Student: The target is a YlbF family regulator from Bacillota.

Its sequence is: MELWKESLQTALDERLDAAFAELAESNPAVREAVKQQRDASVLVKDHPKYDNELKQIVDSYFEAMQLLLGEYSRHLYIQGAKDCVAVLRELGVIK

The starting binder is: SRRRRLIDELRRLANALYRRKLSRLERAARRNPGIDPEVFGRAVAIIDSLHNLFAAIIRRMERA

Co-folded model of the target and the binder:
């Protein structure tokens, strides 16, 4: 991979992370969904019966959706920087 | 437009991923009747919450 492409991807990832944090703080629907996800996760993470298969499925969904949002956010950014920034501010996916 | 097509494709893929992971959870619960129903319900709630997050994000992308 060319160094230019690596630098651009790093900058986009940092911008996405900042937009996610801001959106989770400021958008009520996103804030509520993040809270519900966190509450469910906290209650189950130490639960002795949290089956590893269930955990893998949940984690894999989150990971797949992060990759999907990241891929499409990057494409939208390249094609329209202002629109991409607005979209990234709406992305409330944790991490 | 190309932007609209990308957003429509993202929505379609996000919905497909959601349904696929829910189906996997349901099959796992059927295969292992020892799974605690409360733990299963919380696993579903996490996926539902994430799906709702993604839906809100995609809706905002449509307006941008």
């Amino acid at each position: 991979m060319e160094l230019w492409k690596e630098s651009l991807q790093t900058a986009l990832d940092e911008r996405l992370d900042a937009a996610f944090a801001e959106l989770a703080e400021s958008n009520p629907a996103v804030r509520e969904a993040v809270k519900q996800q966190r509450d469910a996760s906290v209650l189950v993470k130490d639960h002795p019966k949290y089956d590893n298969e269930l955990k893998q499925i949940v984690d894999s969904y989150f990971e797949a959706m992060q990759l999907l949002l990241g891929e499409y956010s990057r494409h939208l950014y390249i094609q329209g920087a202002k629109d991409c920034v607005a979209v990234l501010r709406e992305l409330g996916v944790i991490k | 437009s190309r932007r609209r097509r990308l957003i429509d494709e993202l929505r379609r893929l996000a919905n497909a991923l959601y349904r696929r992971k829910l189906s996997r959870l349901e099959r796992a619960a059927r295969r292992n009747p020892g799974i605690d129903p409360e733990v299963f319900g919380r696993a579903v709630a996490i996926i539902d919450s994430l799906h709702n997050l993604f839906a809100a994000i995609i809706r905002r992308m449509e307006r941008a």

All the structures and outcomes we discuss are computed predictions, not experimental measurements.

True or false: changing the binder's Arg60 to Glu is predicted to favor binding.

Tutor: True, and by a large margin. In the binder's second helix, Arg60 only grazes the target's Asn27. Glu60 hydrogen-bonds to that asparagine and rests against both it and the target's Leu23, while the binder's Ile35 gains contact with the target's Asp51. The benefit may come from these contacts, or simply from removing a long, positive side chain that suits this spot poorly. This design becomes the parent sequence.

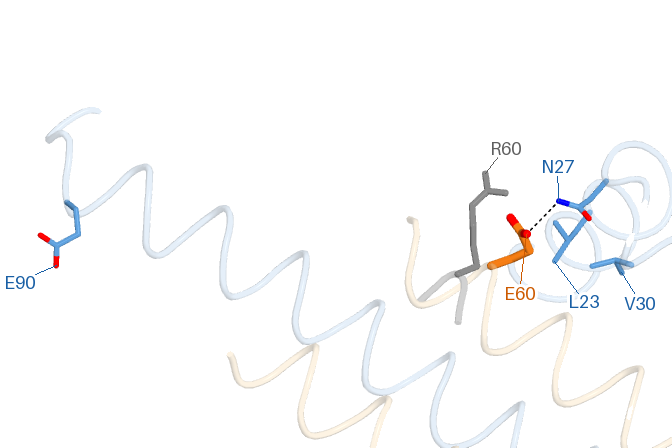
Arg60 to Glu, with the old side chain in gray, the new one in orange, and the target's Leu23, Asn27, Val30 and Glu90 in blue. The close-ups each come from a single predicted structure, whose polar contacts are dashed; the text goes by what most predictions agree on, which may be fewer bonds.

Student: Would Ile47 to Trp together with Phe54 to Tyr be a gain or a loss?

Tutor: A large predicted loss, so the parent sequence stays. Trp47 keeps isoleucine's contacts with the target's Val58 and Tyr61 and adds Ile57. Tyr54 still meets the target's Met65 and Leu69 but loses Leu68. A bulky indole or an added hydroxyl may fit this largely hydrophobic surface badly, though their effects cannot be separated.

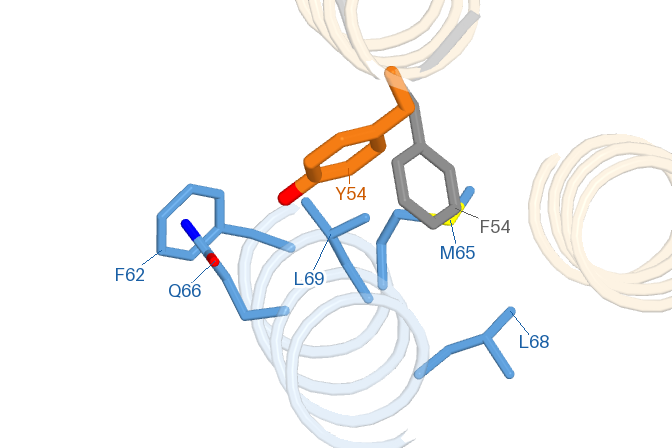
Phe54 to Tyr, beside the target's Phe62, Met65, Leu68 and Leu69.

Student: Suppose Leu25 to Ile and Asn32 to Tyr are introduced into the binder. What happens to binding?

Tutor: It is predicted to weaken, and neither substitution is kept. Leu25, in the first helix, lies against the target's Leu54 and Ile57, whereas Ile25 reaches only Ile57. In the binder's loop, Asn32 hydrogen-bonds to the target's Asp51, while Tyr32 merely brushes the target's Glu53. The binder's Ile35 also loses Asp51. These losses plausibly outweigh new contacts elsewhere along the first helix.

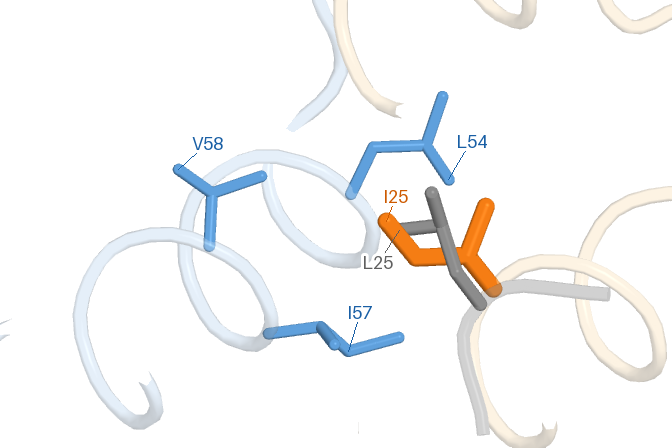
Leu25 to Ile, beside the target's Leu54, Ile57 and Val58.

Student: True or false: relative to the parent sequence, Ala43 to Leu would favor binding.

Tutor: False; it strongly disfavors predicted binding and is dropped. Ala43, in the second helix, sits just within reach of the target's Tyr50 and Val58. Leucine presses against the target's Val44, Leu54 and Val58, and the binder's Ala28 loses the target's Glu53. I infer that the space is too tight for leucine, so fuller contact here means crowding.

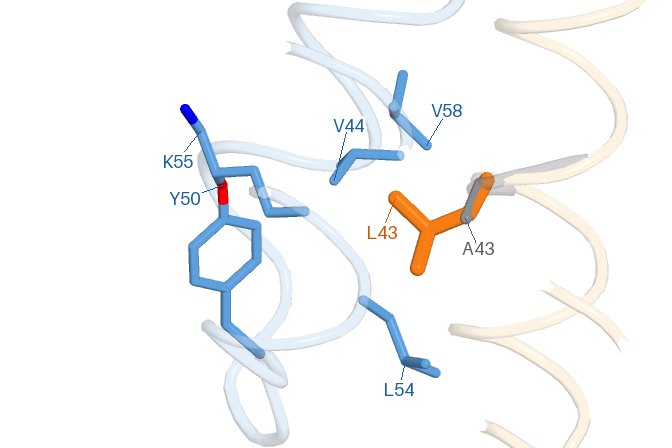
Ala43 to Leu, among the target's Val44, Tyr50, Leu54 and Val58.

Student: Is Ile46 to Ala with Phe54 to Val a gain or a loss?

Tutor: A predicted gain. Both second-helix side chains shrink. Ile46 contacts the target's Ala40, Ser41, Val44 and Val58, a patch that Ala46 only skims. Val54 keeps the target's Met65 but gives up Leu68 and Leu69. Meanwhile, the binder's Glu38 and Arg42 pick up the target's His47, Glu38 with a hydrogen bond. Less bulk may let the helix settle better, but neither substitution can take the credit alone. Both join Glu60 in the parent sequence.

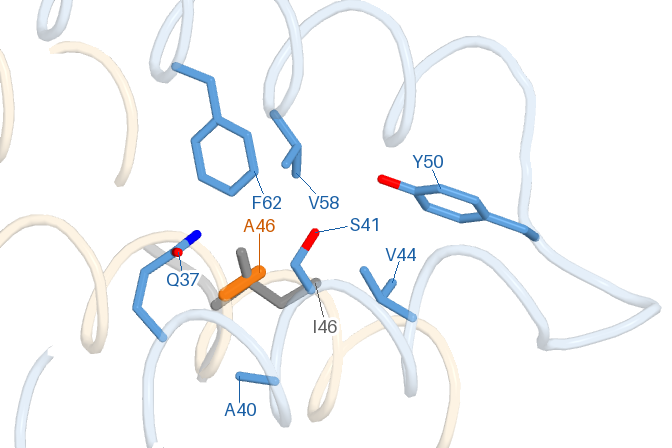
Ile46 to Ala, near the target's Ala40, Ser41, Val44, Val58 and Phe62.

Student: Suppose the binder takes Arg2 to Lys and Glu38 to Pro. What happens?

Tutor: Little change is predicted, and the parent sequence stands. Lys2 still touches the target's Gln79 but lacks arginine's hydrogen bond. Pro38 loses the hydrogen bond to the target's His47 and hardly reaches it. Those bonds may be dispensable, or offset as the binder's Leu6 meets the target's His75 and the binder's Asn32 bonds to the target's Asp51.

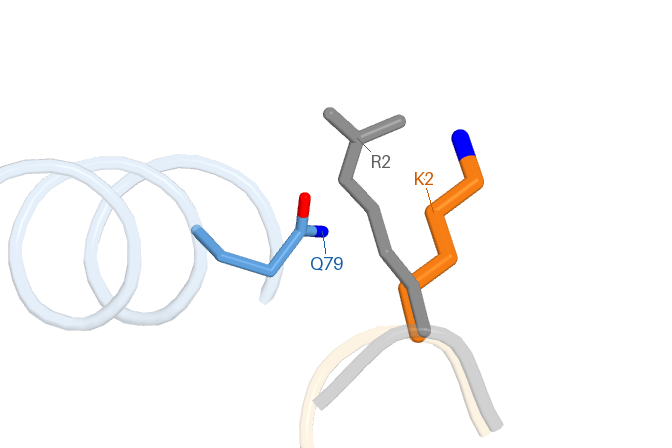
Arg2 to Lys, next to the target's Gln79.

Student: True or false: Arg24 to Lys would favor binding.

Tutor: False; predicted binding is essentially unaffected, so Arg24 stays. Either residue leans from the first helix onto the target's Ile57. Both offer a long aliphatic stem and a positive tip, which probably makes them interchangeable here.

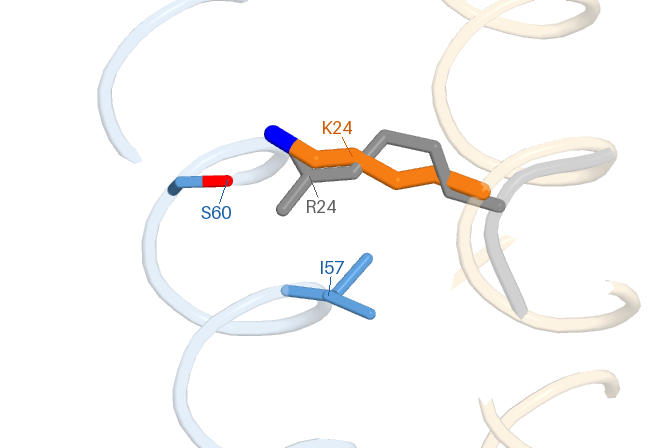
Arg24 to Lys, beside the target's Ile57 and Ser60.

Student: Would Ile7 to Leu plus Ala28 to Val be a gain or a loss?

Tutor: Neither one, by the prediction, and the pair is not carried forward. These first-helix positions keep their partners, the target's Leu76 and Glu53 respectively. Other contacts shift both ways: the target's Leu54, for example, loses the binder's Leu25 but gains its Val39. These modest hydrophobic substitutions seem to come out even.

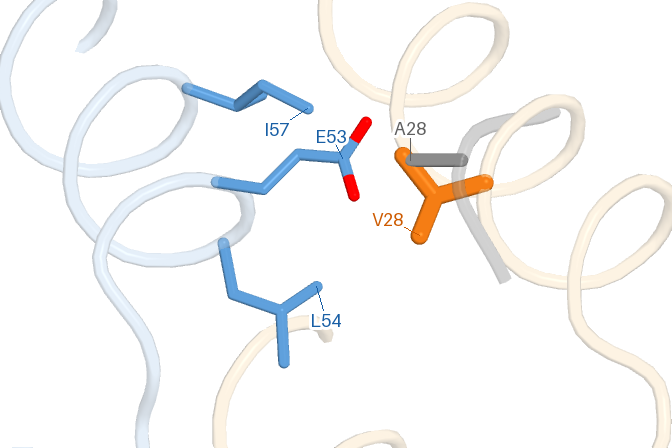
Ala28 to Val, near the target's Glu53, Leu54 and Ile57.

Student: Suppose Ala43 to Asp is introduced. What happens to binding?

Tutor: It is expected to weaken greatly, so alanine remains. In the parent sequence, Ala43 lightly touches the target's Val44, Leu54 and Val58. The variant cannot be placed reliably on the target, so its contacts are unknown. Burying a charge among those hydrophobic residues is probably costly. Together with the leucine design, this suggests that the position needs something small and nonpolar.

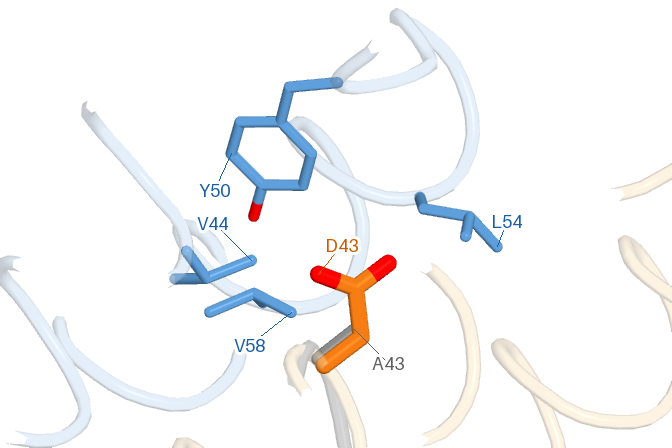
Ala43 to Asp, laid onto the parent sequence's pose, with the target's Val44, Tyr50, Leu54 and Val58.

Student: True or false: Ser49 to Tyr with Glu60 to Gln would favor binding.

Tutor: False; modelled binding is far worse, and both are dropped. Ser49, in the second helix, touches the target's Gln37, while tyrosine spreads across Gln36, Gln37 and Ala40. Gln60 preserves glutamate's contact with the target's Leu23 and its hydrogen bond to Asn27. Elsewhere, the binder's Glu38 and Ala56 lose the target's His47 and Val30, respectively. Tyrosine's bulk may displace the helix, though this design does not isolate it.

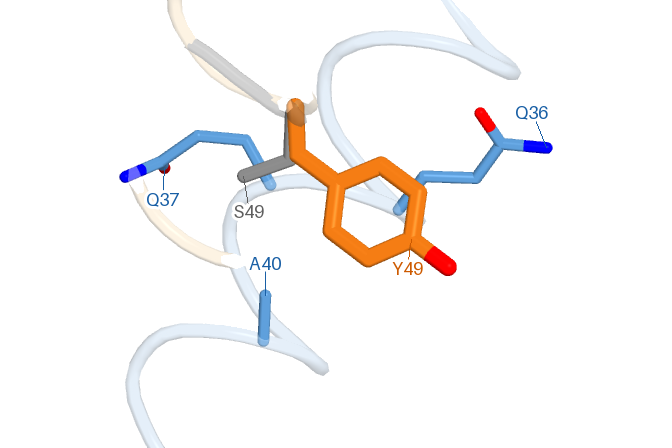
Ser49 to Tyr, beside the target's Gln36, Gln37 and Ala40.

Student: Is Leu6 to Ala with Leu53 to Phe a gain or a loss?

Tutor: A large computed loss, leaving the parent sequence as it is. Leu6 nestles against the target's Tyr72 and Leu76, which alanine scarcely reaches. On the second helix, Phe53 keeps the target's Ala33 and Val34 but trades Gln37 for Val30. The binder's Leu10 also loses the target's Leu69. Thinner hydrophobic packing on the first helix, an oversized ring on the second, or both could be responsible.

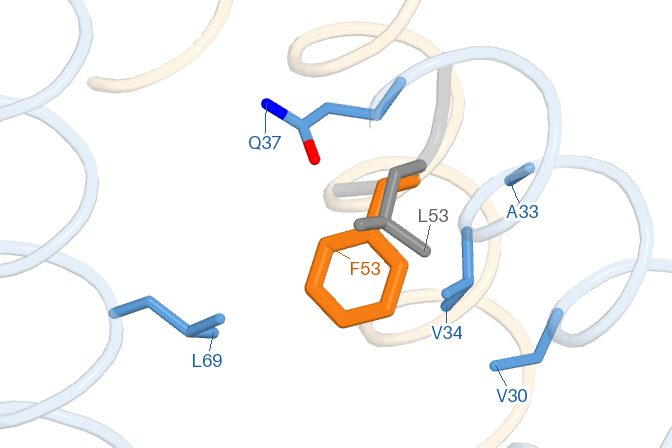
Leu53 to Phe, among the target's Val30, Ala33, Val34 and Gln37.

Student: Suppose the substitution is Glu38 to Asp. What happens?

Tutor: Predicted binding hardly moves, and Glu38 stays. Aspartate still hydrogen-bonds to the target's His47, although the shorter side chain no longer lies against it, and the binder's Leu6 gains the target's His75. Since the design with proline also holds up, position 38 appears tolerant.

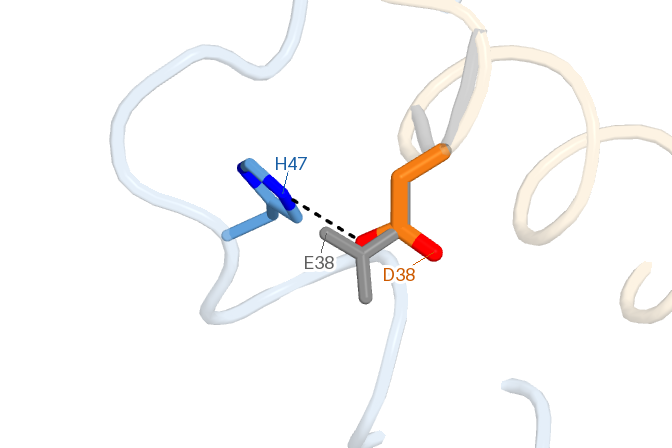
Glu38 to Asp, next to the target's His47.

Student: True or false: Leu10 to Phe would favor binding.

Tutor: False; binding is modelled as about the same, so Leu10 is retained. Both side chains contact the target's Leu68, Leu69 and Tyr72. Nearby, the binder's Leu6 exchanges the target's Tyr72 for His75 and Gln79. This hydrophobic patch seems to accommodate a ring without rewarding it.

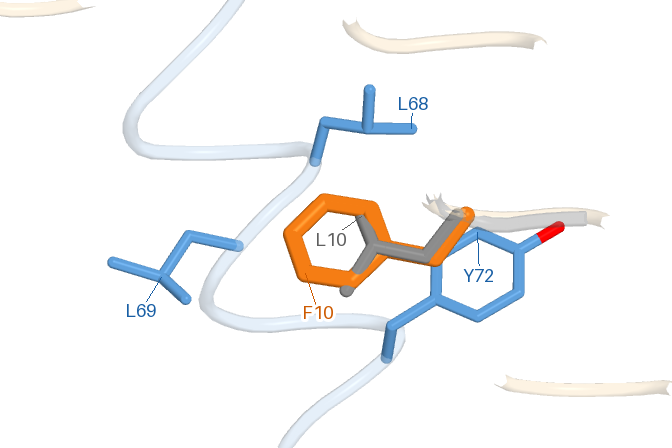
Leu10 to Phe, against the target's Leu68, Leu69 and Tyr72.

Student: Would Ala28 to Arg be a gain or a loss?

Tutor: Neither one is predicted, and Ala28 stays. Arginine keeps alanine's contact with the target's Glu53 and forms salt bridges to both Asp51 and Glu53. However, the binder's Leu25 and Ile35 lose the target's Leu54 and Asp51, respectively. That lost packing may cancel the benefit, and salt bridges exposed to water often add little anyway.

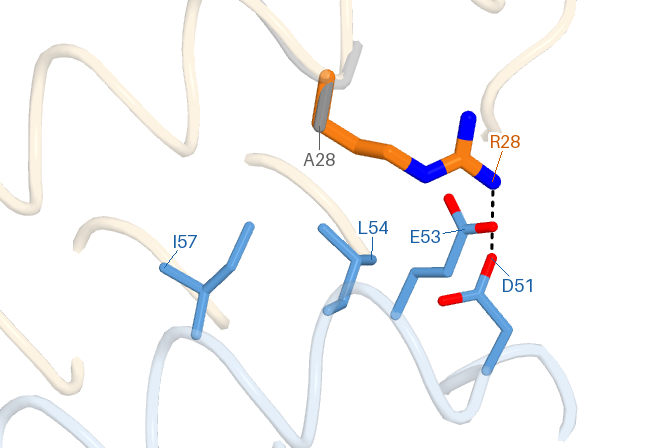
Ala28 to Arg, near the target's Asp51, Glu53, Leu54 and Ile57.

Student: Suppose Glu60 to Ile is introduced. What happens to binding?

Tutor: Little change is expected, so the parent sequence keeps Glu60. Isoleucine holds on to the target's Leu23 but loses the hydrogen bond to Asn27, and the binder's Ala56 slips off the target's Val30. Apparently neither that bond nor the negative charge is essential. The earlier gain at this position may therefore come mostly from removing arginine.

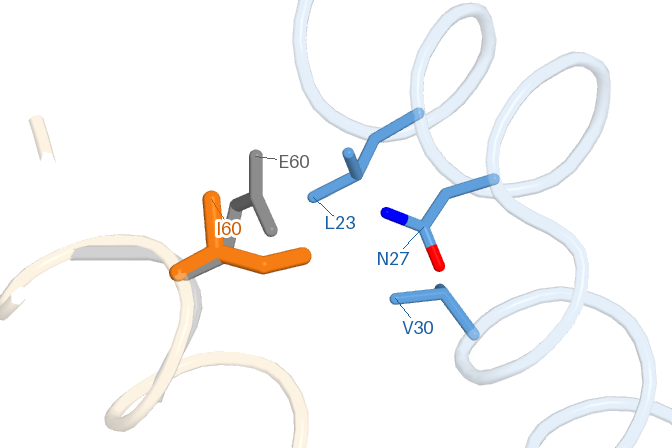
Glu60 to Ile, beside the target's Leu23, Asn27 and Val30.

Student: True or false: Ala14 to Thr with Leu17 to Ile would favor binding.

Tutor: False; the prediction is about level, and neither is adopted. In the first helix, Thr14 touches the target's Met65 just as alanine does. Ile17 keeps the target's Tyr61 and Met65 but loses Ala64. The binder's Leu10 and Ala56 also lose the target's Leu69 and Val30, respectively. Keeping Tyr61 and Met65 covered may be enough to absorb these changes.

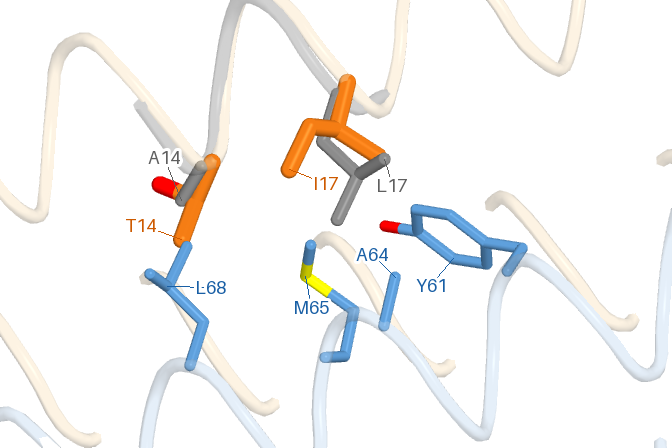
Leu17 to Ile and Ala14 to Thr, beside the target's Tyr61, Ala64, Met65 and Leu68.

Student: Which design is best overall?

Tutor: The one carrying Arg60 to Glu, Ile46 to Ala and Phe54 to Val. It is predicted to bind far better than the start, and its interface is modelled with confidence.

Its sequence is: SRRRRLIDELRRLANALYRRKLSRLERAARRNPGIDPEVFGRAVAAIDSLHNLVAAIIREMERA

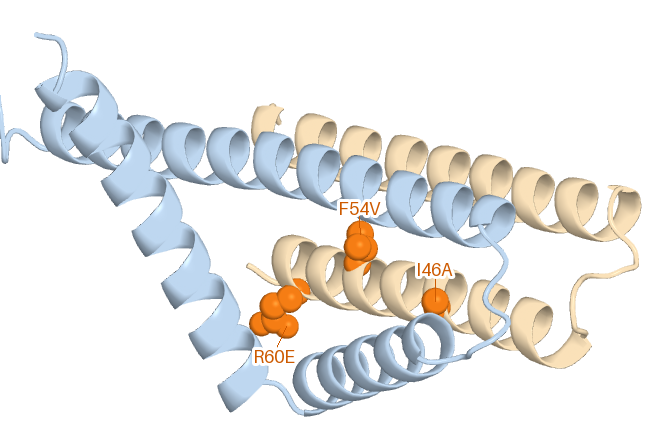
The whole final complex, with the target in pale blue, the binder in pale orange, and side chains that differ from the start as orange spheres.

Student: So what does this target want from a binder?

Tutor: The predictions favor a hydrophobic face spread over two helices. On the first, the binder's Leu6, Leu10, Leu13, Leu17 and Leu25 follow the target from Leu76 and Tyr72, past Met65 and Tyr61, to Leu54. On the second, the binder's Ile47, Leu50 and Leu53 cover the target's Val58, Tyr61, Phe62 and Val34. Polar contacts complete the interface, including salt bridges from the binder's Arg31 and Asp36 to the target's Glu53 and Lys49, though extra bridges from position 28 bring no predicted gain.

Along the binder's second helix, the predictions favor restraint: alanine at 43, alanine at 46 paired with valine at 54, and glutamate or isoleucine rather than arginine at 60. They disfavor bulk or negative charge at 43. The designs placing new aromatics at 47, 49 or 53 also fare much worse, although each carries another substitution. Overall, the predictions favor side chains that fit the available space over those that merely touch more of the target.